# Tuning an antibody Fv against an acyl carrier protein

The target is an acyl carrier protein from an unclassified Sphingomonas.

Target sequence: MIARQWLEESTVSILGCDPAKVTDSAELERDLGADSLDFLEIFMTAEDHFKIEIADDELTSVKSFGQAVALIESKVAPE

Starting Fv, with each chain numbered sequentially: VH: EVQLVESGGGLVQPGGSLRLSCAASGYTDSNGAMNWVRQAPGKGLEWMGWIRRKNGFTIYADSVKGRFTFSLDTSKSTAYLQMNSLRAEDTAVYYCARMEDGFVLEYWGQGTLVTVSS VL: DIQMTQSPSSLSASVGDRVTITCKASQNINKYLAWYQQKPGKAPKALIYSASNLASGVPYRFSGSGSGTDFTLTISSLQPEDFATYYCQQALLLRFTFGQGTKVEIK

Nothing here was measured in the lab: all structures and binding effects are computed predictions.

## 1. What does light-chain L93I do?

Light-chain Leu93, in CDR-L3, rests against the target's Asp56, Leu59 and Thr60. Isoleucine is the same size but branches closer to the backbone.

Result: The variant ranks worse and cannot be placed reliably on the target. Side-chain shape may matter here, beyond hydrophobicity alone.

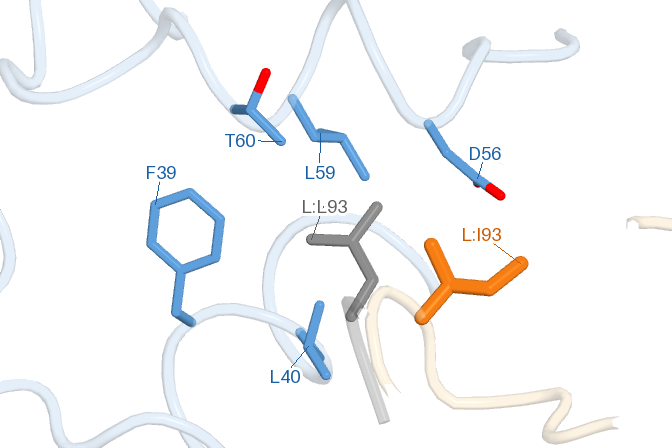
Light-chain L93I near the target's Asp56, Leu59 and Thr60, with the old side chain gray, the new one orange and target residues blue. Dashes in these pictures mark polar contacts in a single prediction; the text follows the consensus of the predictions, so the two can differ.

## 2. How does light-chain N30D fare?

This change puts a negative charge on light-chain Asn30, a CDR-L1 residue with no consistent target contact.

Result: Predicted affinity is about the same. The aspartate also stays clear of the target, so the starting design remains the parent sequence.

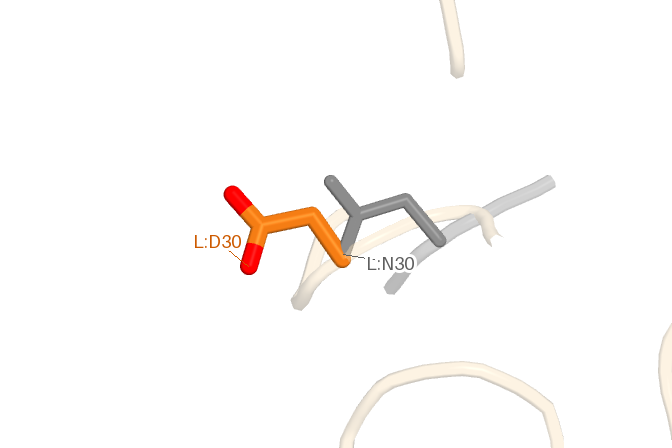
Light-chain N30D, with no target residue close enough to draw.

## 3. What about heavy-chain G32L+D101K with light-chain L93V?

Heavy-chain Gly32 grazes the target's Leu37, and heavy-chain Asp101 has no regular partner. Light-chain Leu93 lies against the target's Asp56, Leu59 and Thr60.

Result: This is a poorer predicted binder, with no dependable binding mode. Valine branches early, as isoleucine does in variant 1, but any of the three changes could be responsible.

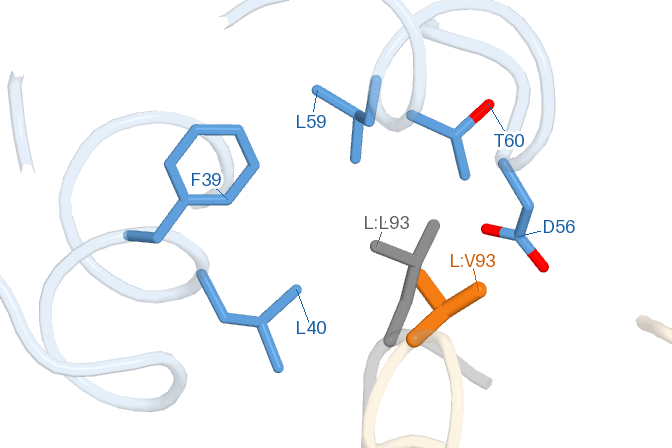
Light-chain L93V near the target's Asp56, Leu59 and Thr60.

## 4. How does heavy-chain D101Y combine with light-chain Q27Y+L94M?

Heavy-chain Asp101 lacks a stable contact, and light-chain Gln27 only brushes the target's Asp56. Light-chain Leu94 sits against the target's Ser36, Leu37 and Leu40.

Result: The combination is expected to hurt. Its position on the target is uncertain, leaving no contacts to explain why.

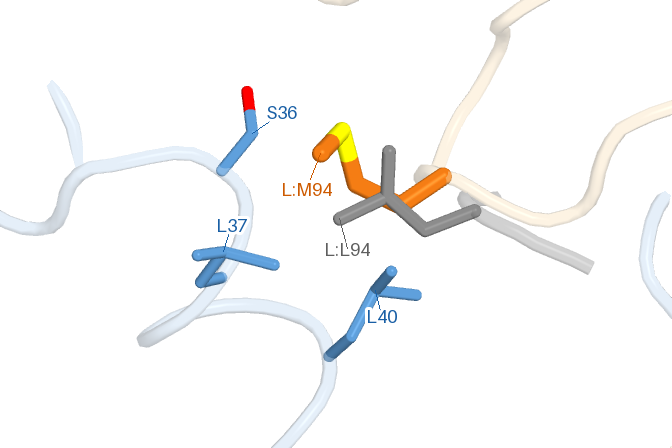
Light-chain L94M beside the target's Ser36, Leu37 and Leu40.

## 5. What does heavy-chain D101W do alone?

Heavy-chain Asp101, in CDR-H3, has no lasting contact with the target. Tryptophan replaces its small acidic side chain with a large aromatic one.

Result: Predicted affinity is lower, and no convincing complex emerges. Every variant replacing this aspartate ranks worse, perhaps because the loop cannot accommodate a larger residue, though only this one isolates the position.

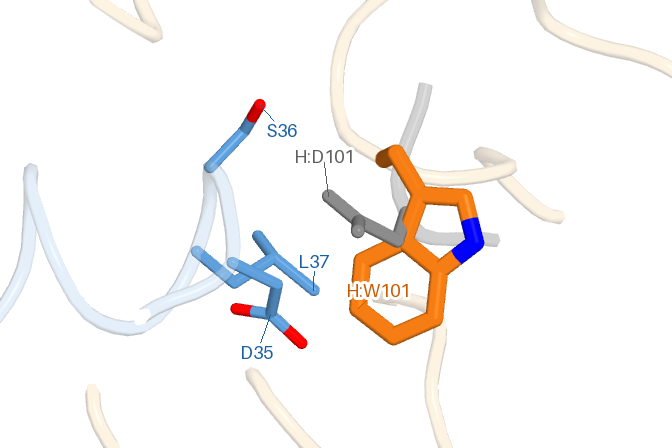
Heavy-chain D101W, laid onto the earlier design's pose, near the target's Asp35, Ser36 and Leu37.

## 6. What comes of heavy-chain N55T with light-chain Q90R+L94I?

Heavy-chain Asn55, in CDR-H2, hydrogen bonds to the target's Glu41. In the light chain, Gln90 has no consistent partner, while Leu94 meets the target's Ser36, Leu37 and Leu40.

Result: The variant ranks better and becomes the parent sequence. Heavy-chain Thr55 keeps the hydrogen bond and also nestles against Glu41. Light-chain Arg90 forms a salt bridge with the target's Asp56, and light-chain Ile94 now meets the target's Met44. A positive charge plausibly suits this acidic surface, but neighboring contacts shift too, and no single change can take the credit.

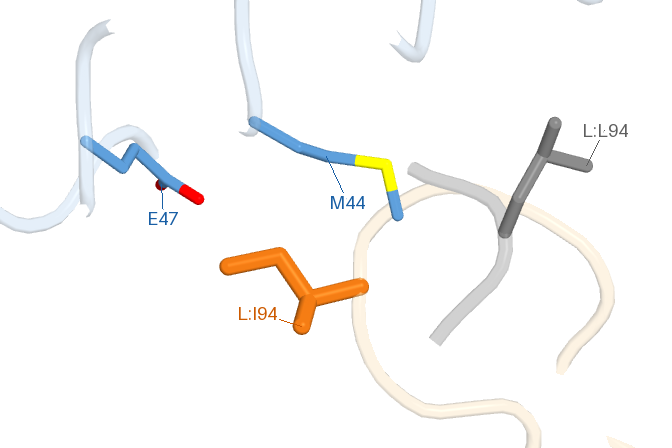
Light-chain L94I near the target's Met44 and Glu47, with the old binder laid onto the new pose.

## 7. Does light-chain I29V make a difference?

Light-chain Ile29, in CDR-L1, makes only glancing contact with the target's Asp56. Valine is one carbon smaller.

Result: The ranking holds steady, and the change is not kept. Valine skims Asp56 in the same way, and a new hydrogen bond from light-chain Asn28 to the target's Asp57 brings no evident benefit.

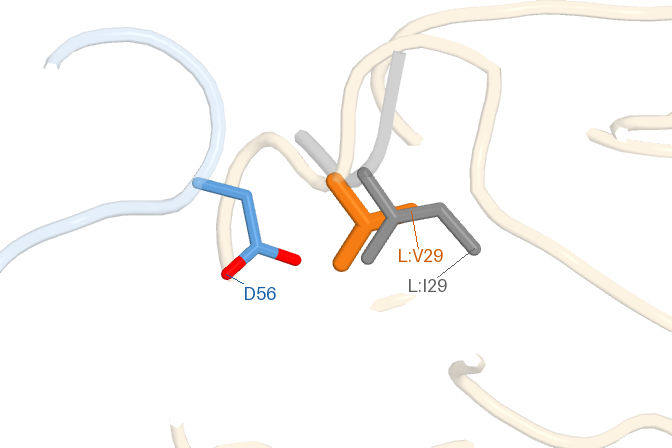
Light-chain I29V beside the target's Asp56.

## 8. What happens with heavy-chain R52K?

Heavy-chain Arg52, in CDR-H2, forms salt bridges with the target's Asp35, Asp38 and Glu41 and leans on its Leu37.

Result: Predicted affinity is essentially unchanged, so arginine stays. Lysine loses Asp35 but retains the other partners, which seems sufficient in this parent sequence.

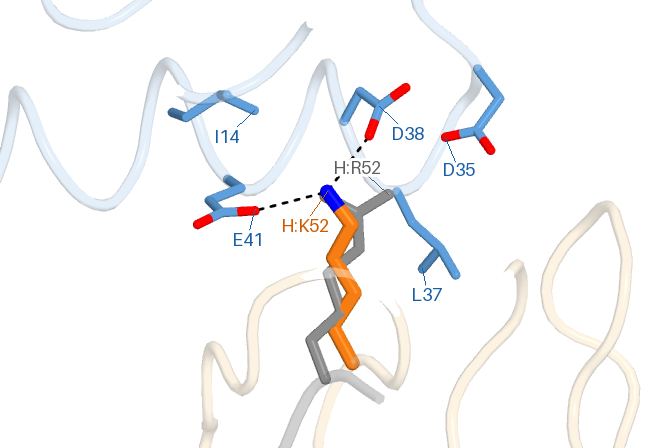
Heavy-chain R52K among the target's Asp35, Leu37, Asp38 and Glu41.

## 9. Does light-chain F96V matter?

Light-chain Phe96, in CDR-L3, just reaches the target's Leu40. Valine removes the ring.

Result: The variant ranks level with the parent sequence and is set aside. The contact disappears, suggesting that it contributes little.

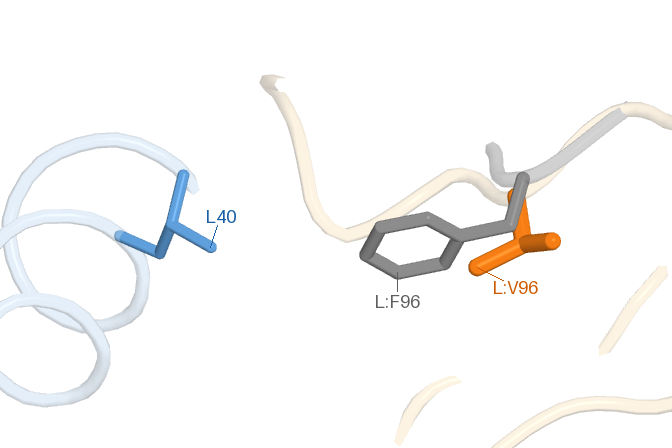
Light-chain F96V near the target's Leu40.

## 10. What is the effect of heavy-chain F57L?

Heavy-chain Phe57, in CDR-H2, lies across Glu41, Met44 and Thr45 on a target helix.

Result: This is an equally good predicted binder, and the parent sequence stands. Leucine keeps Glu41 and Thr45 but gives up Met44, so the aromatic ring appears dispensable.

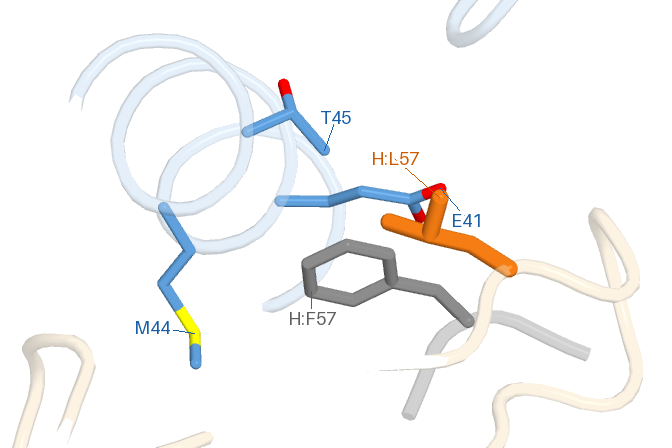
Heavy-chain F57L beside the target's Glu41, Met44 and Thr45.

## 11. How does heavy-chain G32Y compare?

Heavy-chain Gly32, in CDR-H1, makes marginal contact with the target's Leu37. Tyrosine adds a ring and restricts the backbone.

Result: The change is expected to help and joins the parent sequence. Tyrosine still only grazes Leu37. Light-chain Leu92 takes over from heavy-chain Phe103 at the target's Leu40, and heavy-chain Asp101 loses a hydrogen bond to the target's Ser36. These contacts do not clearly explain the gain; a steadier loop is one possibility.

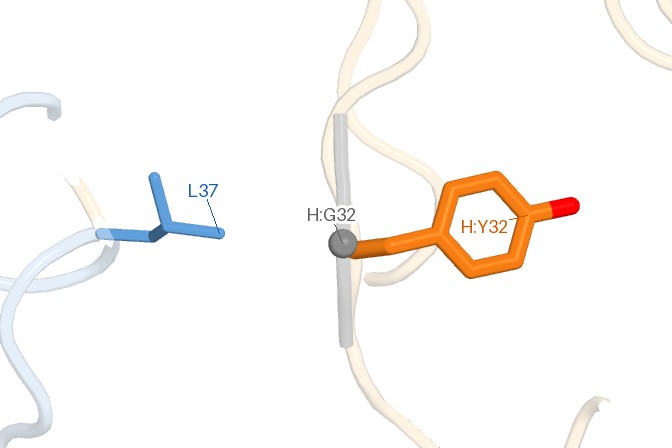
Heavy-chain G32Y near the target's Leu37.

## 12. What does light-chain N30D do in this setting?

Light-chain Asn30 now sits against the target's Thr60 and hydrogen bonds to it.

Result: Again the ranking hardly moves, and asparagine is retained. Aspartate loses the hydrogen bond and only brushes Thr60, which suggests this contact is a minor one.

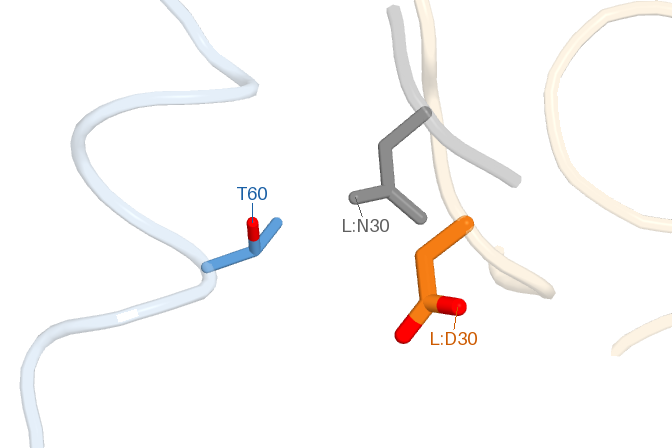
Light-chain N30D beside the target's Thr60.

## 13. What about heavy-chain F57M+I59V with light-chain L93I?

Heavy-chain Phe57 covers the target's Glu41, Met44 and Thr45, and heavy-chain Ile59 also meets Met44. Light-chain Leu93 now lies against the target's Ile54 and Leu59.

Result: The variant ranks worse. Both heavy-chain replacements keep those partners, while light-chain Ile93 trades the target's Ile54 for Leu40. L93I is a plausible culprit given variant 1, but it is not isolated here.

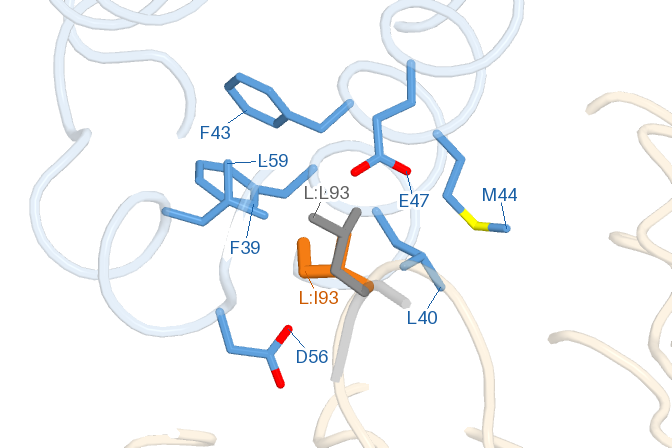
Light-chain L93I near the target's Leu40, Met44 and Leu59.

## 14. How does heavy-chain R52K fare alongside heavy-chain Tyr32?

Heavy-chain Arg52 still bridges the target's Asp35, Asp38 and Glu41 and touches its Leu37.

Result: This time predicted affinity is lower. Lysine loses Asp35, just as in variant 8, so that loss alone cannot explain the difference. Light-chain Asn28 and Leu92 also let go of the target's Asp57 and Leu40, respectively, while CDR-H3 gains contacts. The value of arginine's broader charged group may depend on its surroundings.

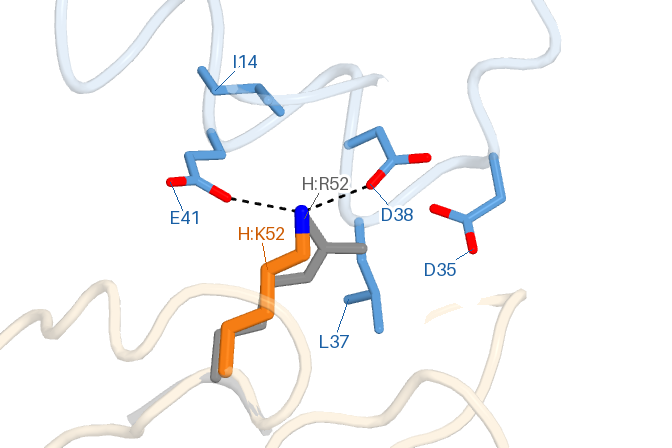
Heavy-chain R52K among the target's Asp35, Leu37, Asp38 and Glu41.

## 15. What does heavy-chain F57V do?

Heavy-chain Phe57 spans the target's Glu41, Met44 and Thr45. Valine is much shorter.

Result: The variant is a better predicted binder and is carried forward. Valine touches only Glu41, but heavy-chain Trp50 and Arg52 now press against that residue too, and heavy-chain Trp47 reaches the target's Met44. A short side chain may let its neighbors approach the helix, room that the longer leucine of variant 10 might not provide.

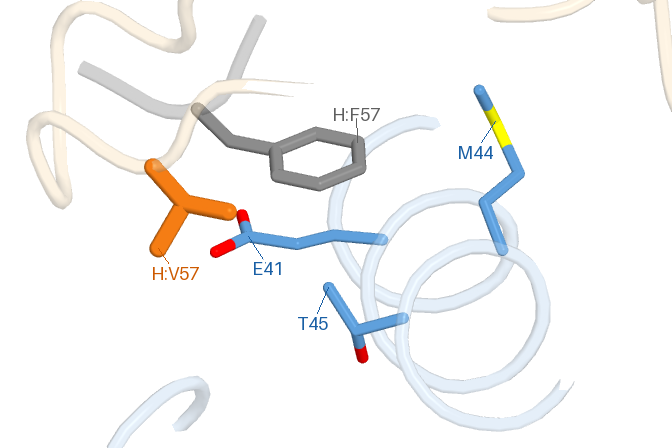
Heavy-chain F57V beside the target's Glu41, Met44 and Thr45.

## The final design

Variant 15 is the best overall, carrying heavy-chain G32Y+N55T+F57V and light-chain Q90R+L94I. It ranks far better than the starting design, with moderate confidence in the predicted interface.

Final sequence: VH: EVQLVESGGGLVQPGGSLRLSCAASGYTDSNYAMNWVRQAPGKGLEWMGWIRRKTGVTIYADSVKGRFTFSLDTSKSTAYLQMNSLRAEDTAVYYCARMEDGFVLEYWGQGTLVTVSS VL: DIQMTQSPSSLSASVGDRVTITCKASQNINKYLAWYQQKPGKAPKALIYSASNLASGVPYRFSGSGSGTDFTLTISSLQPEDFATYYCQRALLIRFTFGQGTKVEIK

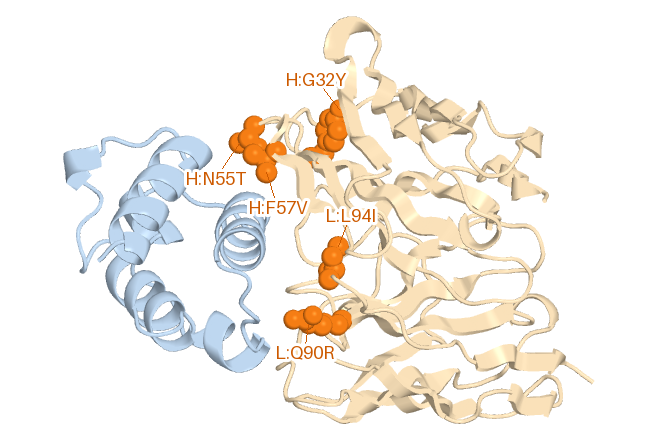
The final complex, with the target pale blue, the binder pale orange and side chains that differ from the start as orange spheres.

## What this target wants

The predictions favor positive charges and hydrogen-bond donors facing the target's acidic residues. Heavy-chain Arg52 engages Asp35, Asp38 and Glu41, supported by heavy-chain Lys54 at Asp38 and Thr55 at Glu41. Light-chain Arg90 pairs with the target's Asp56, although its individual contribution is untested.

Nonpolar side chains cover the hydrophobic surface nearby. Heavy-chain Trp47, Trp50 and Ile59 gather around the target's Met44, heavy-chain Met99 meets its Leu37, and light-chain Leu92 and Leu93 meet its Leu59. In the heavy chain, compact valine is favored at position 57 and tyrosine over glycine at 32.

The predictions argue against isoleucine, and perhaps valine, at light-chain 93, bulk at heavy-chain 101, and lysine at heavy-chain 52 once heavy-chain Tyr32 is present. The changes tried at light-chain 29, 30 and 96 offer no predicted gain.